Side-chain swaps in a nanobody against a gamma-butyrobetaine hydroxylase-like domain

The target is a gamma-butyrobetaine hydroxylase-like N-terminal domain-containing protein from Pseudomonadota.

Target sequence: MNNIPVEIRLLKNRTVLVLTYGDEPKNLPAEFLRVYSPSAEVRGHGVGQDVLQTGKADVQIADLQPVGQYALKISFSDGHDSGLYDWAYLHRLAYGYDAMWQEYLDKLAAAGASRFEEK

Starting nanobody, numbered sequentially along the chain: EVQLVESGGGVVQPGGSLRLSCAASGFTLSKDDMYWYRQAAGIERELIASIWAVGPKYYVDSVKGRFTISRDNSENTMYLQMNSLRAEDTGLYYCARQPSRGPRKPKRGPRPIDYWGQGTLVTVSS

Here is the predicted structure of the unmutated complex.
Amino acid sequence: MNNIPVEIRLLKNRTVLVLTYGDEPKNLPAEFLRVYSPSAEVRGHGVGQDVLQTGKADVQIADLQPVGQYALKISFSDGHDSGLYDWAYLHRLAYGYDAMWQEYLDKLAAAGASRFEEK
Amino acid sequence: EVQLVESGGGVVQPGGSLRLSCAASGFTLSKDDMYWYRQAAGIERELIASIWAVGPKYYVDSVKGRFTISRDNSENTMYLQMNSLRAEDTGLYYCARQPSRGPRKPKRGPRPIDYWGQGTLVTVSS
Repeated sequence: MNNIPVEIRLLKNRTVLVLTYGDEPKNLPAEFLRVYSPSAEVRGHGVGQDVLQTGKADVQIADLQPVGQYALKISFSDGHDSGLYDWAYLHRLAYGYDAMWQEYLDKLAAAGASRFEEK
Repeated sequence: EVQLVESGGGVVQPGGSLRLSCAASGFTLSKDDMYWYRQAAGIERELIASIWAVGPKYYVDSVKGRFTISRDNSENTMYLQMNSLRAEDTGLYYCARQPSRGPRKPKRGPRPIDYWGQGTLVTVSS
């Protein structure tokens, strides 16, 4: 299976990353990428230690940089820049979006938390 | 030792087409991340498109659908095909190299761009 997209595009409002696999574009919201960041800050140090990310609905992608030949570094408008998204993980996010987004929403509901920052 | 030489710029009417070339020497172009930038008078250099060693192409939104980046590994050359040119596409176009290889996963993030070409001028005017 080819885990590397043929094309990457960041929409002008910087809230959607588009990864094209063959002829199939997959839209990844910046919020989704942010809340599923592979960084230790989000994932913790062990199995099941993921930190539920809240208040990220308005986040934008600030920068995209390839890292070696294995990953994409994605920097976000909230200052988060420690996530290195390898190509296999990006593919999993792209093709698993519907299920993973719903799982995230369920976790927010169970925690009584919000996608939106408190004013 | 590393050299990037752009060519193919010129004067073209709005709606016209040009193909830019970036001939590389001193390294294998396909093993690094390669970029096209442009600089209009009085404006900072801006990213237009890139083609990365592992294959992905990236375009800024303003040129998506009009510009196509590609490379020919047998000629060690990168191209930018520019169609449907507009007056705002006028500027000096540079190719640039970012090393994509390292001995292992880097802890400090991506390497900086380390080489630039001299640029080739594109003028879009009637």

Every structure and every effect on binding described here is predicted by computation, and none is measured.

Step 1. The double swap P56I/Y58F alters the nanobody's CDR2, where P56 lies against target I4, P5, I8 and W87, and Y58 against I8 and R9. The variant is predicted to bind better and becomes the parent, the design on which further swaps are made. I56 keeps the proline's partners, while F58 adds target L10 and L64. Isoleucine may suit the extended backbone, and phenylalanine the nonpolar leucines, but their contributions cannot be separated.

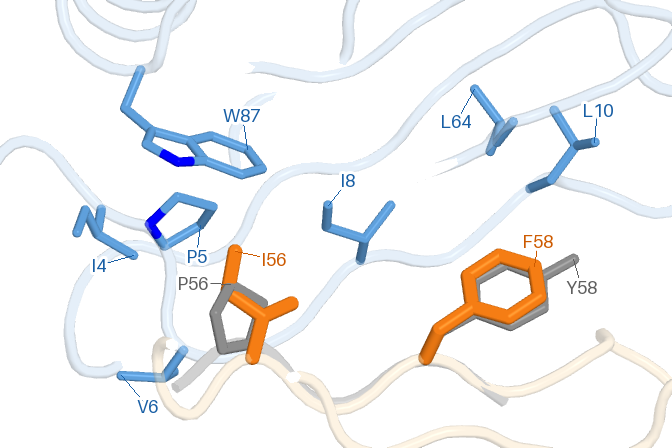
P56I/Y58F with target I4, P5, V6, I8, L10, L64 and W87, showing old side chains in gray, new ones in orange and target residues in blue. In every panel, a dashed line is a polar contact in that particular model; only those that persist from model to model count as bonds in the text.

Step 2. P106A replaces a CDR3 proline that has no lasting target contact in the parent. Predicted affinity is higher, and the swap is carried forward. The backbone of A106 forms a hydrogen bond with target Y70. Removing the proline ring frees an amide NH and loosens the backbone, either of which could help the loop settle there.

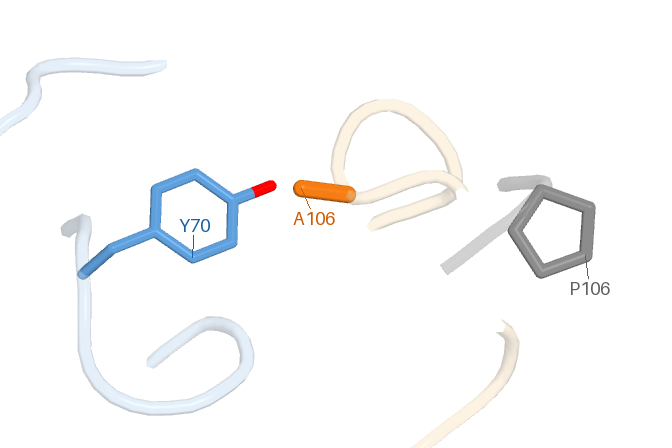
P106A near target Y70, with the old binder laid onto the new pose.

Step 3. A106V puts a branched side chain on the residue whose backbone bonds to target Y70. Predicted binding is about the same, so the parent keeps alanine. V106 makes no persistent contact, which suggests that this particular hydrogen bond is dispensable and that the earlier gain owes more to removing proline.

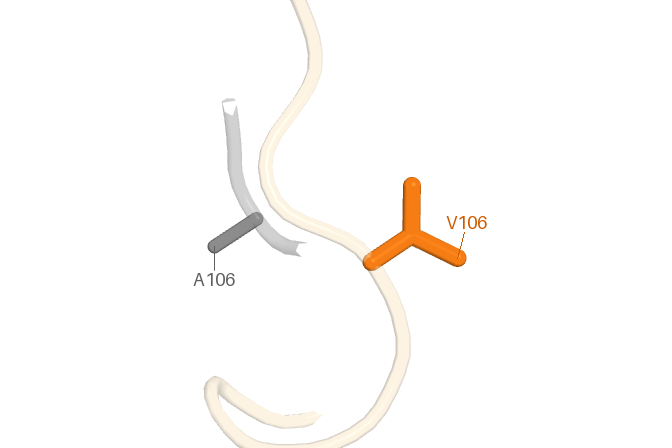
A106V, with the old binder laid onto the new pose and no target residue near enough to draw.

Step 4. Y35R/R101T changes two peripheral residues: Y35 in CDR1 grazes target Q65 and P66, and R101 in CDR3 grazes Q69. The pair is expected to hurt and is dropped. R35 only brushes Q65, T101 lightly meets V67 and G68, and a hydrogen bond from nanobody S100 to target Q69 disappears. That loss may contribute, though neither swap can be singled out.

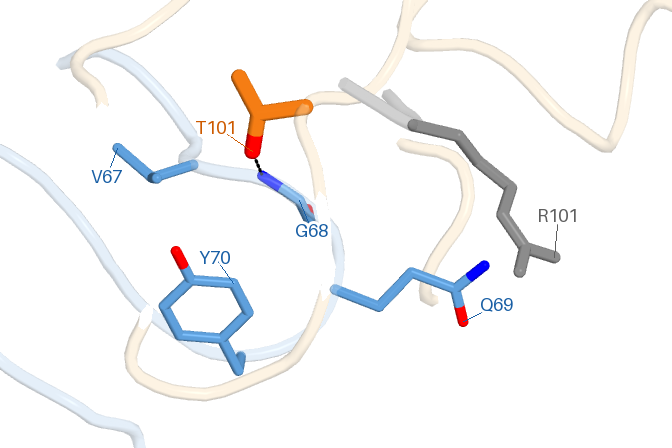
R101T beside target V67, G68, Q69 and Y70.

Step 5. P112G exchanges a CDR3 proline with no regular target partner for glycine. This is predicted to destabilize the complex, and P112 stays. G112 skims target Q65, and nanobody R111 gains a salt bridge to D63 and a hydrogen bond to the L64 backbone. However, nanobody Q98 and P110 lose their hold on Q65, as S100 does on Q69. The proline probably shapes the loop for its neighbors.

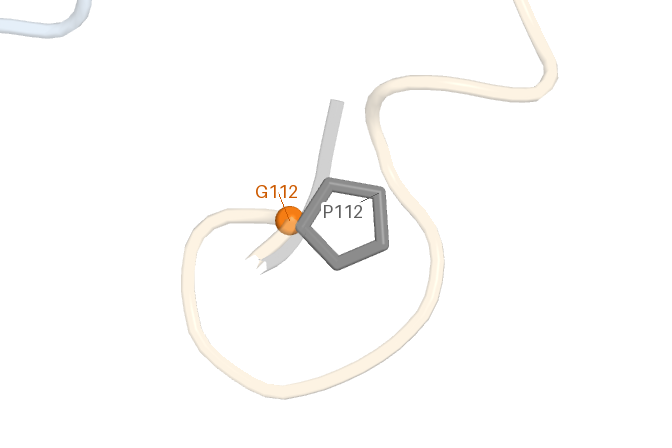
P112G, with no target residue close enough to show.

Step 6. In V54G/P110E, the CDR2 valine being replaced rests on target I4 and Q69, and the CDR3 proline on Q65, V67 and K73. Predicted affinity is lower, and the parent stands. G54 hardly reaches Q69, and E110 finds no stable partner. New backbone hydrogen bonds from nanobody Y59 and D61 to target L10 suggest a shifted pose that fails to make up for the lost packing.

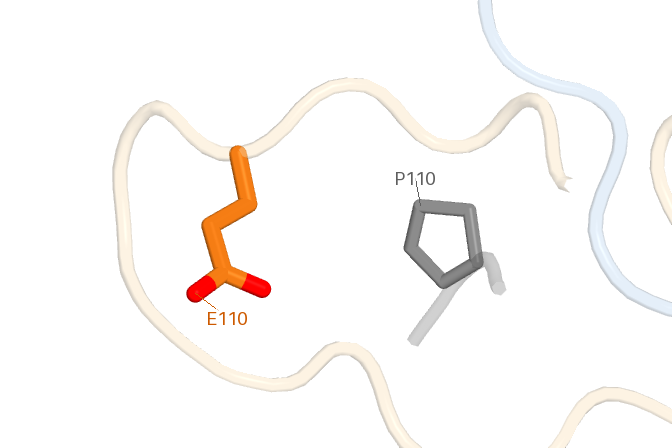
P110E, with the old binder laid onto the new pose and no target residue within drawing range.

Step 7. P110H alone replaces the proline seated on target Q65, V67 and K73. The variant is predicted to bind worse and is set aside. Histidine retains only Q65, and nanobody S100 loses its bond to Q69. A compact, rigid ring seems to fit this strand surface better than a longer polar side chain.

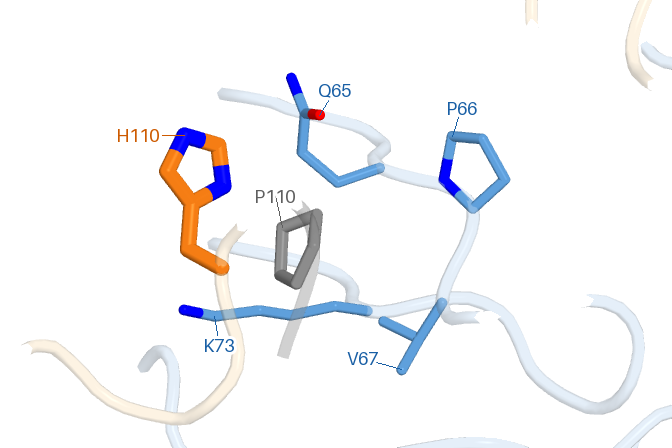
P110H against target Q65, P66, V67 and K73.

Step 8. I56T shortens a CDR2 side chain that touches target I4, P5, E7, I8 and W87, and gives it a hydroxyl. The swap is predicted to stabilize the complex and enters the parent. T56 stays against P5, E7 and I8 and forms a hydrogen bond to the P5 backbone. The benefit could come from that bond or from the easier fit of a smaller, still beta-branched residue.

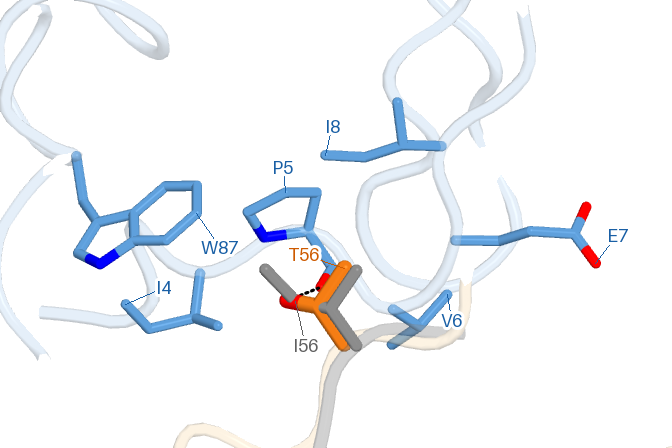
I56T among target I4, P5, V6, E7, I8 and W87.

Step 9. R108K conserves the positive charge of a CDR3 residue in glancing contact with target V67, Y70 and L84. Predicted affinity is essentially unchanged, and arginine remains. Lysine makes the same faint contacts, as might be expected at the rim of an interface. Elsewhere, the salt bridge from nanobody K64 to target E7 is lost without evident cost.

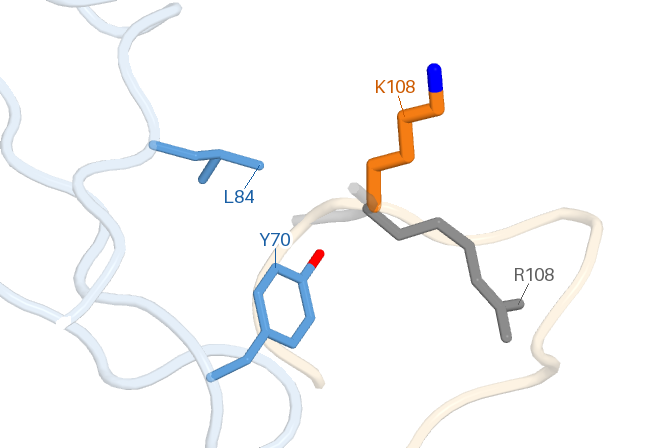
R108K near target Y70 and L84.

Step 10. K31T/A53N changes two neighbors of target Q69: K31 in CDR1 just reaches it, and A53 in CDR2 sits against it. Together the swaps are expected to hurt, so neither is kept. T31 loses contact, while N53 still meets Q69, but the bond from nanobody S100 to Q69 is gone. The larger asparagine may disturb the glutamine, although an effect of T31 cannot be excluded.

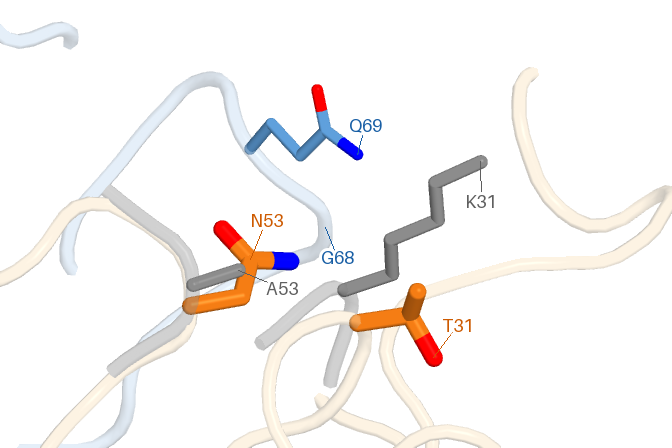
K31T/A53N with target G68 and Q69.

Step 11. V54G/S100F removes the valine side chain, now touching target I4, Q69 and W87, and replaces the CDR3 serine bonded to Q69. Predicted affinity is far lower, and the parent is retained. G54 scarcely meets Q69, nanobody A53 parts from it, and F100 lies on G68 with no hydroxyl to offer. Loosening both loops around Q69 plausibly accounts for the size of the drop.

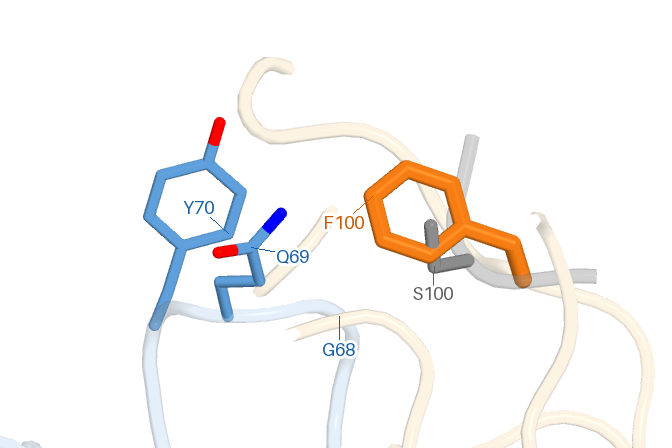
S100F beside target G68, Q69 and Y70.

Step 12. T56I/K105P restores isoleucine in place of the threonine bonded to target P5, and replaces a CDR3 lysine that leans on target Y70. This variant is predicted to bind worse and is not kept. I56 regains I4 and W87 but lacks the hydrogen bond, and P105 has no consistent contact. Reversing step 8 could be explanation enough, so the cost of K105P is uncertain.

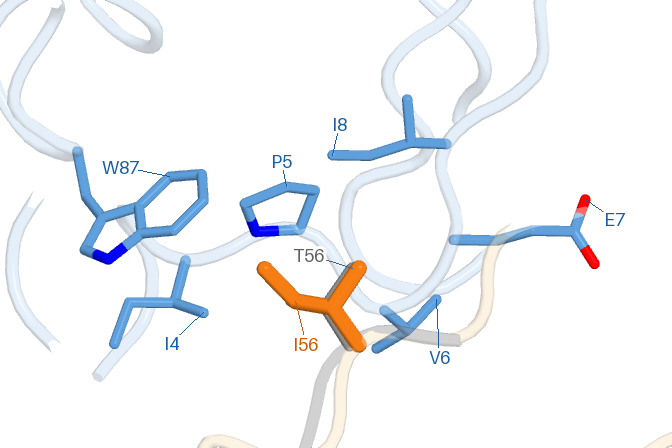
T56I among target I4, P5, V6, E7, I8 and W87.

Step 13. T56M introduces a long, flexible side chain where threonine meets target P5, E7 and I8. It is predicted to destabilize the complex greatly, and threonine stays. Methionine touches the same residues without the hydrogen bond, and nanobody W52 loses its packing against target I8. The added length probably disrupts the close fit of CDR2.

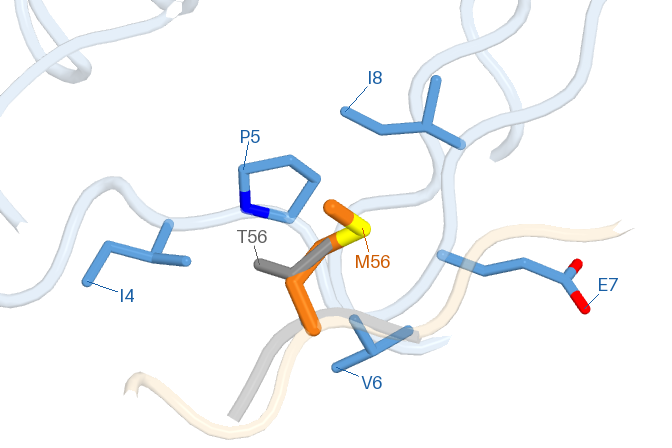
T56M with target I4, P5, V6, E7 and I8.

Step 14. T56W places a bulky indole at the same site beside target P5, E7 and I8. The variant is predicted to bind far worse and is discarded. No reliable bound arrangement emerges, so its contacts cannot be described. Crowding is a reasonable inference, given the result with methionine.

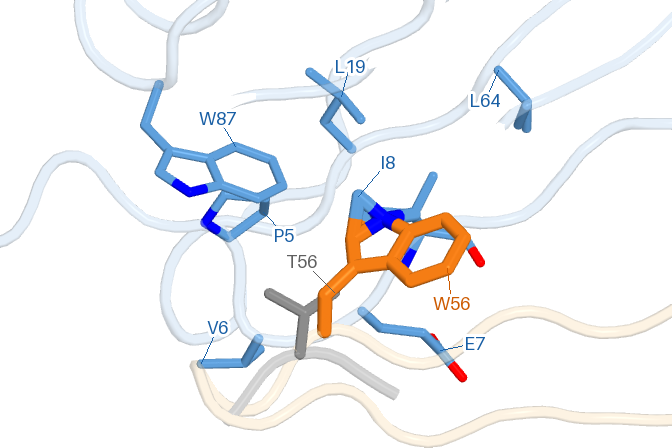
T56W with target P5, V6, E7, I8, L19, L64 and W87.

Step 15. V54G/K107P takes the valine away from target I4, Q69 and W87, and replaces a CDR3 lysine whose backbone bonds to target Y70. The combination is expected to hurt, leaving the parent in place. G54 has no dependable contact, and P107 rests on Y70 without the hydrogen bond, perhaps because proline lacks an amide NH. Either loss could be responsible.

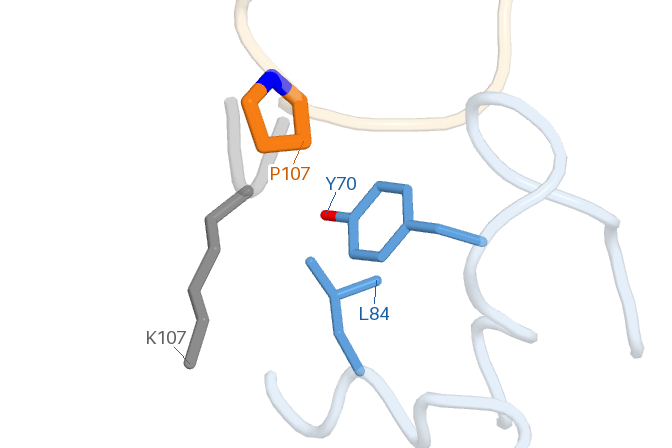
K107P near target Y70 and L84.

Step 16. T56V substitutes a methyl group for the hydroxyl bonded to target P5, preserving the side chain's shape. Predicted affinity is about level, and the parent keeps threonine. V56 contacts target P5, I8 and W87 with no side-chain hydrogen bond. Small size and beta branching therefore seem to matter more than the bond, although contact with W87 may offset its loss.

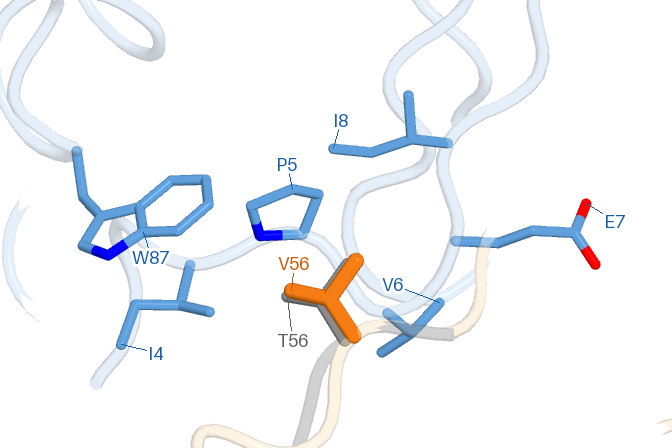
T56V among target I4, P5, V6, E7, I8 and W87.

The best design is the parent established in step 8. It carries P56T/Y58F/P106A and is predicted to bind far better than the starting nanobody, with a confidently modelled interface.

Final sequence: EVQLVESGGGVVQPGGSLRLSCAASGFTLSKDDMYWYRQAAGIERELIASIWAVGTKFYVDSVKGRFTISRDNSENTMYLQMNSLRAEDTGLYYCARQPSRGPRKAKRGPRPIDYWGQGTLVTVSS

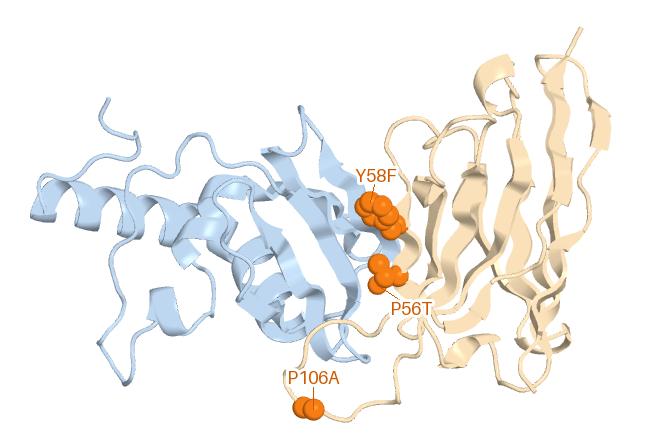
The whole final complex, with the target in pale blue, the binder in pale orange and side chains that differ from the start as orange spheres.

The predictions favor a binder that pairs with the target's first strand and covers the nonpolar surface beside it. In CDR2, the K57 backbone bonds to target V6 and I8, while W52 lies against I8, P66, L72 and W87; neither position is varied here. Binder position 56 does best with a small beta-branched residue, threonine or valine. Phenylalanine at 58, against target I8, and compact nonpolar residues at 53 and 54 also appear favorable, though that evidence comes only from paired swaps.

In CDR3, the predictions favor proline at 110, on target Q65, V67 and K73, and at 112, probably for loop shape, whereas position 106 prefers alanine or valine. Binder S100 supplies a small hydrogen-bonding partner for target Q69, and K105 and the K107 backbone engage target Y70. Position 108 accepts arginine or lysine. The changes to avoid are long or bulky side chains at 56, removal of the prolines at 110 and 112, and combinations that strip away V54 or loosen the contacts with target Q69 and Y70.